The target is the IrrE N-terminal-like domain-containing protein from Corynebacterium: MIDALIDVAEARGYQVRWHLGGPKAAWLPHQRAVTLRHGMSDADTLCALAHELGHAHYGDPPGCDPACEQRADRFAARLLISPVEYAAAERAYGPHAAHIAHELGVTVHLVHVWRTMTHIQITA

We start from this antibody Fv, with heavy (HC) and light (LC) chains each numbered sequentially: VH: QVQLVQSGAEVKKPGSSVKVSCKASGYTYTFFMDHWVRQAPGQGLEWIGVIYEVLDVIAYNQKFKGRATITADKSTSTAYMELSSLRSEDTAVYYCARPQLIPKRSNYDLQVWGQGTLVTVSS VL: QIQLTQSPSSLSASVGDRVTITCSASSSINDVYWYQQKPGKAPKAWIYKTSNLQSGVPSRFSGSGSGTDYTLTISSLQPEDFATYYCQQYKSAYLTFGGGTKVEIK

The predicted pose of the binder on its target:
């Protein structure tokens, strides 16, 4: 899925750049670029890329506030976690977030983000 | 499982426009990525274009650029394809279709298809 | 843009025959995808990423190829395999279909 998101970003005119060391990822709006650190796991890379594409999708400024970061996290969770696949993983492995995250190929953090979205939608 | 339900058959005059809808049902939580494909009677499949909700990417087959307009309404989980300046050769079944993209699988094949919408352009 | 040329455009075959369909790209591509379509029905995804069978596709189907030349093979044709088959490629948001190969009863 990483290659698919890179293809979509490039089709929209964004660059995806890789670097050694430094932050996991960054959104560089003035350069129309997203950066990723080399050497991360596939799950870390995918979730970091999806998060930065959230900033690109909403047109966020550099270094945005906590609400903007939460929106980018929610964007990534909505993009990467299907309700059908989540329900199947939960049925098979129970509600433990680490087991679900491993099965879905995403980070534990993103599973927690996704859960808050489902809870909010239910209570709303 | 996602199902794609399209609008009904249409009969159109040359020079007019048609707008076909494609509503996703089952679940609508994830971002959508809808392709449009047509098939004239006795002919092969012809790709028209795609809309990706991610980054609002829209791409068209060059043949249809300027005549086809692909849009979406997130609130209703509905995509639309409008074709203008209709000609008799635009008579075809029009399909919407989606790939299944998940973290562990990057497949670009169209796995989910709408039932098709027959558009007849009569002179 | 990449063009896909399928060969043959149609063929007649008997039950039990080995059938080979080719798909040639105008320039190098990474993978092809195959669809089966029966009259009056939407196409069905059949083979993905050149050689992988979709769920429920019989093992008599196989796919192979690389670069510009790809094939779909049916090792022993069955009555339910009479259909039109399409190849497809994806590059940078673009899809391209081959012209199709109609497999008919002899």
């Amino acid at each position: 899925m990483i290659d698919a998101l890179i293809d979509v970003a490039e089709a929209r005119g964004y660059q995806v750049r890789w670097h050694l060391g430094g932050p996991k990822a960054a959104w560089l709006p003035h350069q129309r670029a997203v950066t990723l650190r080399h050497g991360m796991s596939d799950a870390d890379t995918l979730c970091a890329l999806a998060h930065e594409l959230g900033h690109a999708h909403y047109g966020d400024p550099p270094g945005c506030d906590p609400a903007c970061e939460q929106r980018a996290d929610r964007f990534a969770a909505r993009l990467l976690i299907s309700p059908v696949e989540y329900a199947a993983a939960e049925r098979a492995y129970g509600p433990h977030a680490a087991h679900i995250a491993h099965e879905l190929g995403v980070t534990v953090h993103l599973v927690h983000v996704w859960r808050t979205m489902t809870h909010i939608q239910i209570t709303a | 499982q996602v199902q794609l339900v399209q609008s009904g058959a249409e009969v159109k005059k040359p020079g007019s426009s048609v707008k076909v809808s494609c509503k996703a049902s089952g679940y609508t939580y994830t971002f959508f990525m809808d392709h449009w494909v047509r098939q004239a009677p006795g002919q092969g499949l012809e790709w028209i274009g795609v809309i990706y909700e991610v980054l609002d990417v829209i791409a068209y087959n060059q043949k249809f650029k300027g005549r086809a307009t692909i849009t979406a309404d997130k609130s209703t989980s509905t995509a639309y394809m409008e074709l203008s300046s209709l000609r008799s050769e635009d008579t075809a079944v029009y399909y919407c279709a989606r790939p299944q993209l998940i973290p562990k699988r990057s497949n670009y094949d169209l796995q989910v298809w709408g039932q098709g919408t027959l558009v007849t352009v009569s002179s | 843009q990449i063009q896909l040329t399928q060969s043959p455009s149609s063929l007649s075959a008997s039950v039990g025959d080995r059938v080979t369909i080719t798909c040639s790209a105008s320039s190098s591509i990474n993978d092809v995808y195959w669809y089966q379509q029966k009259p009056g029905k939407a196409p069905k995804a059949w083979i993905y990423k050149t050689s992988n069978l979709q769920s429920g596709v019989p093992s008599r189907f196989s796919g192979s190829g690389s670069g510009t030349d790809y094939t779909l093979t049916i090792s022993s044709l069955q009555p339910e395999d009479f259909a039109t088959y399409y190849c497809q490629q994806y590059k940078s948001a673009y899809l391209t279909f081959g012209g199709g190969t109609k497999v008919e009863i002899k």

Every structure and every verdict on binding here comes from computation, not experiment.

## Mutant 1: HC L55F

HC L55, in CDR-H2, rests against the target's V8, A9, R12, Y14, A56 and H57, and its backbone hydrogen-bonds to R12 and H57. We make it phenylalanine.

The modelled interaction gets stronger, and this mutant becomes the parent, the design we build on. The ring keeps target V8 and reaches L5, L53, F75 and L79, while the backbone bond to R12 survives. HC F31 also gains target M1, A4 and L5. A larger, aromatic side chain probably fills this hydrophobic patch between helices more completely.

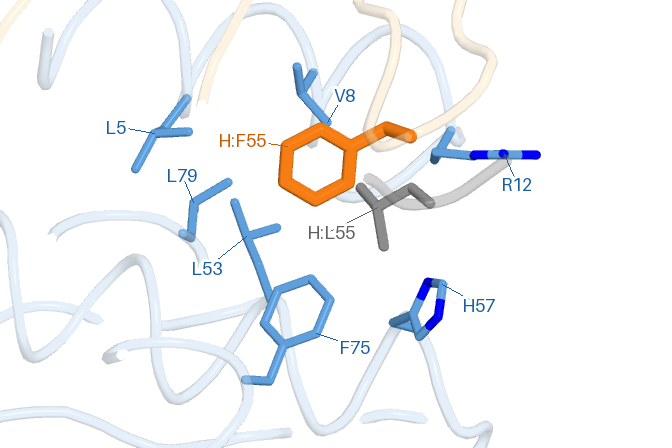
HC L55F, with the old side chain in gray, the new one in orange, and target L5, V8, R12, L53, H57, F75 and L79 in blue. Throughout, dashed lines are the polar contacts of just the one model drawn; the text follows the consensus of the predictions, so the two can differ.

## Mutant 2: HC P103W/Y108N

Now to CDR-H3. HC P103 nestles among target M1, L46, L80, G105 and V106. HC Y108 lies on target D3 and A4 and hydrogen-bonds to the A4 backbone.

This pair is predicted to bind far worse. The tryptophan finds no lasting contact, the asparagine only grazes target D3, and HC T30 and K104 each lose a hydrogen bond. Perhaps the proline's niche cannot take a bulky ring, though losing the tyrosine could matter as much.

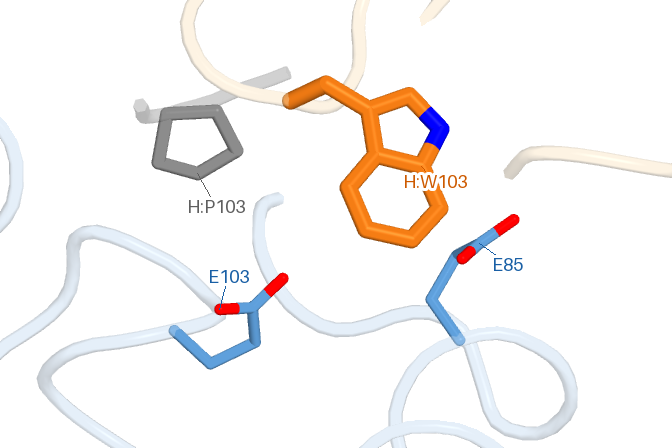
HC P103W near target E85 and E103, with the parent laid onto the new pose.

## Mutant 3: HC Y27W/V57E and LC A93N

In the parent, HC Y27 has no stable contact, HC V57 leans on target A11 and R12, and LC A93 touches target D7 and bonds to it through its own backbone.

By the model, binding is much less likely. Yet HC E57 gains a salt bridge to target R12, LC N93 keeps the alanine's contacts, and HC W27 stays unengaged. The contacts don't explain the loss, but notice that a new salt bridge is no guarantee of progress.

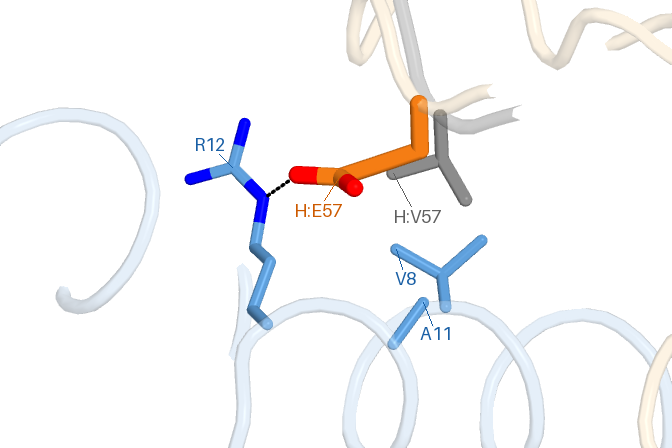
HC V57E beside target V8, A11 and R12.

## Mutant 4: HC V54K/K104D/Y108D

HC V54 touches target L79. HC K104 hydrogen-bonds to the backbone of target H102 and lies along E103 and G105, while HC Y108 covers target D3 and A4.

The modelled interaction gets far weaker, and the antibody can no longer be placed reliably, so we have only chemistry to go on. Lysine brings a charge up against target L79, and the aspartates would sit near the acidic E103 and D3. Any of these could be costly.

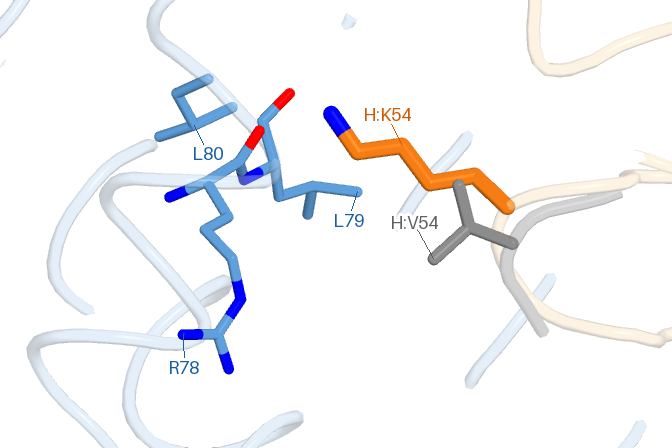
HC V54K with target R78, L79 and L80, the mutant laid onto the parent's pose.

## Mutant 5: HC F55H/L101K/K104L

Here we change HC F55 in its hydrophobic patch, HC L101, which just brushes target M1 and A4, and HC K104, the partner of the target's H102 backbone.

Predicted binding falls sharply, and the pose is too uncertain to read contacts from. Histidine is more polar than phenylalanine, and leucine cannot make lysine's side-chain hydrogen bond. Both are plausible causes, which we cannot separate from the new charge at HC 101.

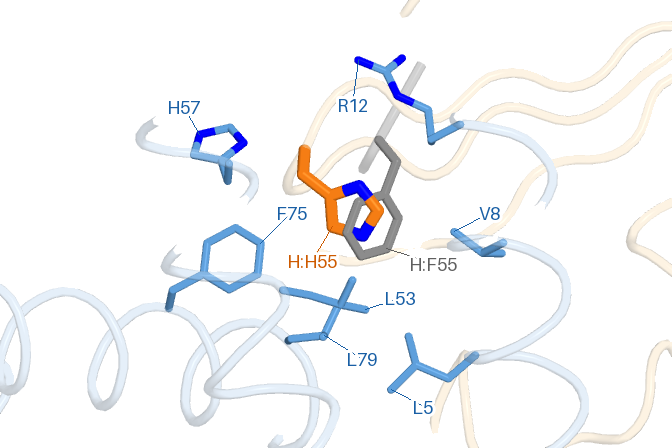
HC F55H among target L5, V8, L53, F75 and L79.

## Mutant 6: LC A93L

Next is a single mutation in CDR-L3, where LC A93 sits against target D7 and offers it a backbone hydrogen bond.

The mutant is predicted to bind about as well as the parent, and is not kept. Leucine still touches target D7, but the bond is gone. Elsewhere, HC F31 gains target V8, HC Y29 gains target S82, and HC V54 loses target L79. These small shifts may simply cancel.

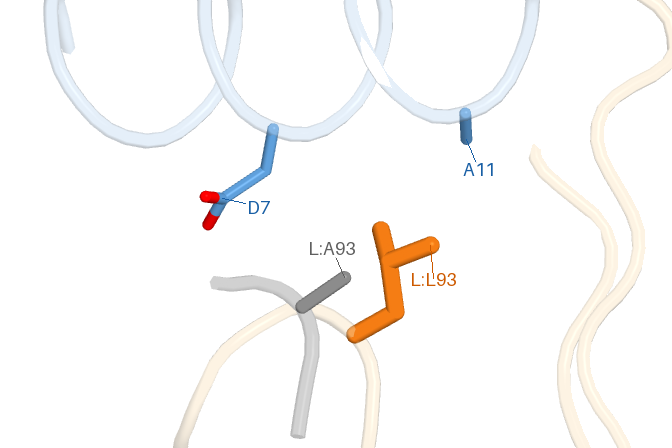
LC A93L next to target D7 and A11.

## Mutant 7: HC Y29K/T30Q and LC S92Y

HC Y29 only skims target E85, as LC S92 does target D7. HC T30 is more involved, touching target L79 and hydrogen-bonding to the backbones of R78 and L79.

This one is less likely to bind, by the model. HC K29 meets target S82 and forms a salt bridge with E85, but HC Q30 rests on target R78 without threonine's hydrogen bonds. LC Y92 remains marginal, and HC K104 and Y108 lose some packing. The losses apparently outweigh the salt bridge.

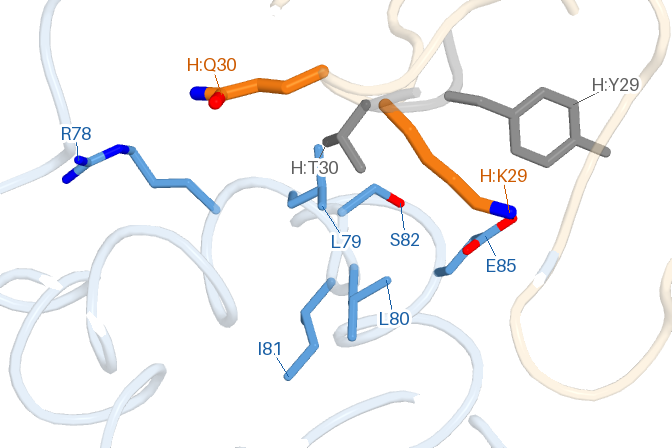
HC Y29K/T30Q along target R78 to S82 and E85.

## Mutant 8: LC S92E

Now LC S92, with its glancing contact to target D7, changes on its own.

The prediction is for much worse binding. Glutamate hardly engages target D7 either, and HC T30 loses its bond to the target's L79 backbone. Repulsion between the glutamate and the target's aspartate is a reasonable guess.

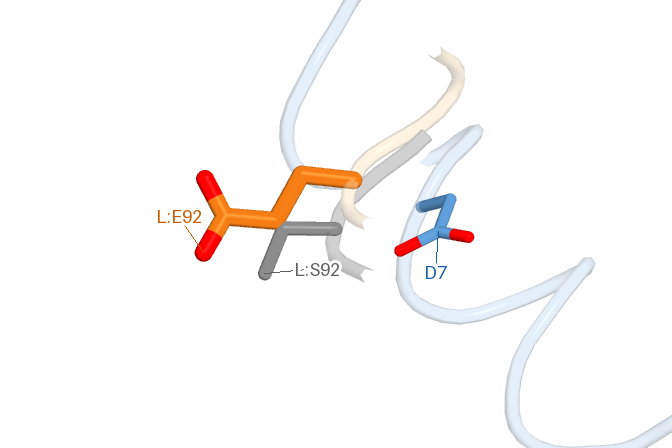
LC S92E beside target D7.

## Mutant 9: HC F55E/D56G and LC S92Y

HC F55, remember, lies among target L5, V8, L53, F75 and L79. Its neighbour HC D56 grazes target R12, and LC S92 grazes target D7.

The modelled interaction becomes far weaker, with no trustworthy pose. Burying a carboxylate among hydrophobic side chains is the obvious suspect, although glycine may also loosen the loop, and the LC tyrosine may contribute.

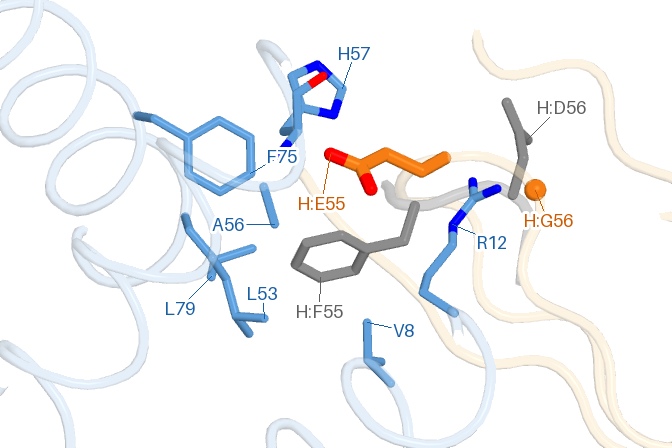
HC F55E/D56G with target V8, R12, L53, F75 and L79, the mutant laid onto the parent's pose.

## Mutant 10: HC L101F/K104R

HC L101, in faint contact with target M1 and A4, becomes aromatic. HC K104, bonded to the target's H102 backbone, keeps its charge as arginine.

Together they are predicted to bind worse. HC F101 settles on target M1, and HC R104 bonds to the backbones of target E103 and L104 instead of H102. HC F31 and S106 even gain contacts, so the picture offers no clear explanation.

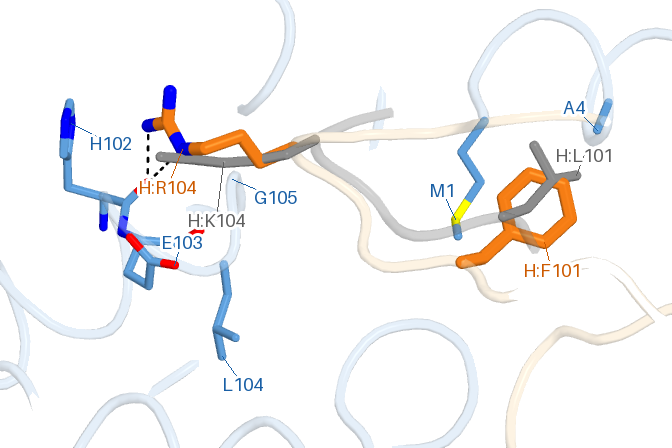
HC L101F/K104R with target M1, A4 and H102 to G105.

## Mutant 11: LC S92M

We return to LC S92, at the fringe of target D7, with a long, uncharged side chain.

The modelled interaction weakens. Methionine reaches target D7 and E10 only faintly. Taken with glutamate's larger loss, this suggests that extra size is unwelcome here and that negative charge adds to the cost.

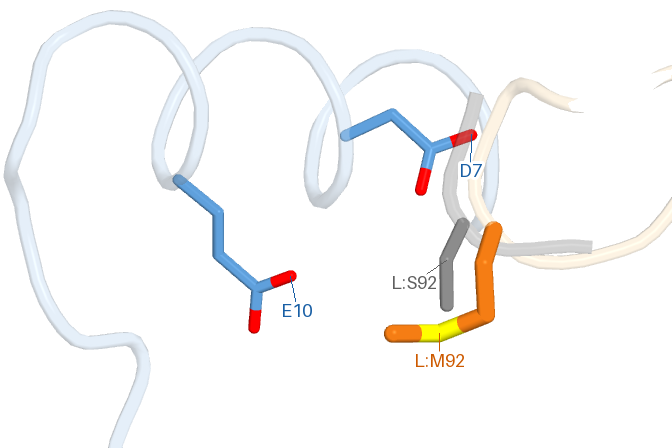
LC S92M near target D7 and E10.

## Mutant 12: HC F31Y/F55L

HC F31 lies against target M1, A4, L5 and L79, and we add a hydroxyl to it. HC F55, which shares target L5 and L79, returns to leucine.

By the model, this mutant is far less likely to bind. HC Y31 holds no stable contact, HC L55 retains only target V8 and F75, and HC T30 loses its bond to target L79. The reversion undoes an earlier gain, and the hydroxyl may be poorly suited to such nonpolar surroundings.

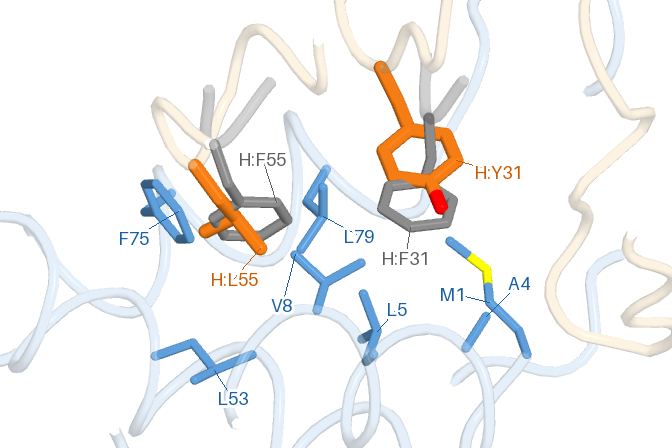
HC F31Y/F55L among target M1, A4, L5, V8, L53, F75 and L79.

## Mutant 13: HC I102T/N107S/Q111D

All of these are in CDR-H3. HC I102 brushes target M1, while HC N107 and Q111 have no lasting contact with the target.

The mutant is predicted to bind better and becomes the parent. The new side chains touch no more than the old ones. The changes appear in CDR-H1: HC T28 hydrogen-bonds to target S82, and HC Y29 gains target L80 and I81, though HC T30 loses its bond to target L79. The effect may be indirect, through loop shape, and we cannot credit any one mutation.

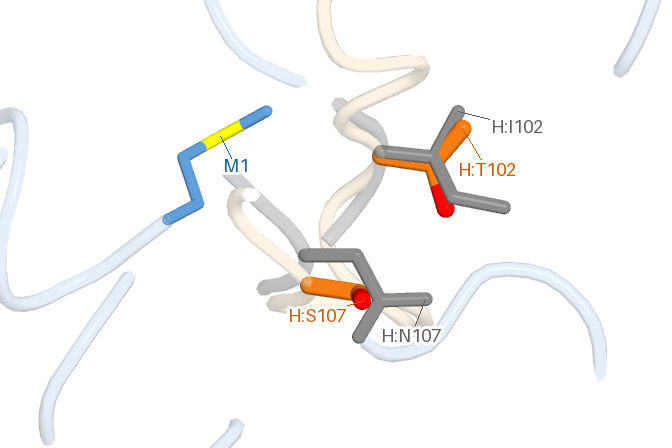
HC I102T/N107S with target M1.

## Mutant 14: HC Y52I and LC A93L

HC Y52 covers target A4, D7 and V8 and hydrogen-bonds to D7. LC A93 also touches target D7, bonding through its own backbone.

The modelled interaction gets stronger, and both mutations are kept. HC I52 touches just target V8, LC L93 rests on target D7, and both hydrogen bonds are gone. HC Y27 gains target V84, while HC T28 lets go of target S82 and V84. LC A93L alone was neutral in the previous parent, which hints at isoleucine or the combination, but the contacts don't make the reason plain.

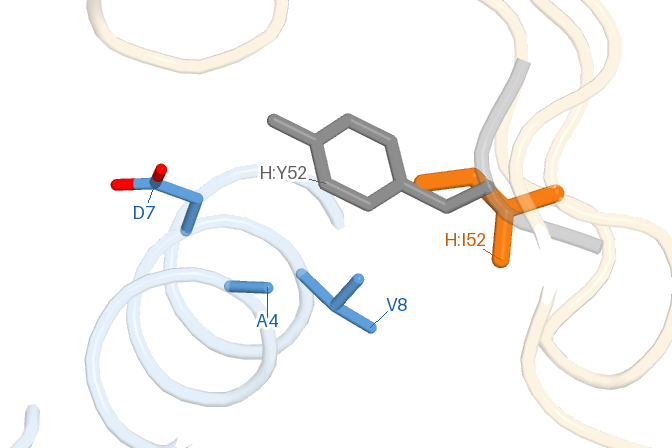
HC Y52I beside target A4, D7 and V8.

## What the target wants

The best design carries HC Y52I/L55F/I102T/N107S/Q111D and LC A93L. Its interface is modelled with confidence, and it is predicted to bind far better than the starting antibody.

Here is its sequence: VH: QVQLVQSGAEVKKPGSSVKVSCKASGYTYTFFMDHWVRQAPGQGLEWIGVIIEVFDVIAYNQKFKGRATITADKSTSTAYMELSSLRSEDTAVYYCARPQLTPKRSSYDLDVWGQGTLVTVSS VL: QIQLTQSPSSLSASVGDRVTITCSASSSINDVYWYQQKPGKAPKAWIYKTSNLQSGVPSRFSGSGSGTDYTLTISSLQPEDFATYYCQQYKSLYLTFGGGTKVEIK

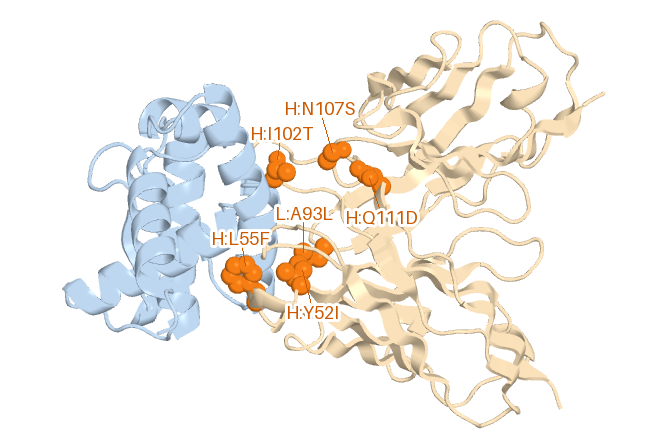
The final complex, with the target in pale blue, the antibody in pale orange, and side chains that differ from the start as orange spheres.

The predictions favor a hydrophobic core. The clearest case is phenylalanine at HC 55, against target L5, V8, L53, F75 and L79, with HC F31 alongside and aliphatic side chains at HC 52, 54 and 57.

Around that core, the favored design keeps the compact HC P103 against target L46 and L80, and HC Y29 along target L80 to S82. HC T30, K104, S106 and Y108 supply hydrogen bonds to the target's backbone, and LC Y90 bonds to target D7. Where these positions were changed, it was always alongside others, so their individual needs are less certain.

The predictions argue against polar or charged residues in the core, bulk at HC 103, and a large or acidic side chain at LC 92. They also favor judging the whole interface, since mutants that gain a salt bridge can fall behind, and one that gives up hydrogen bonds can come out ahead.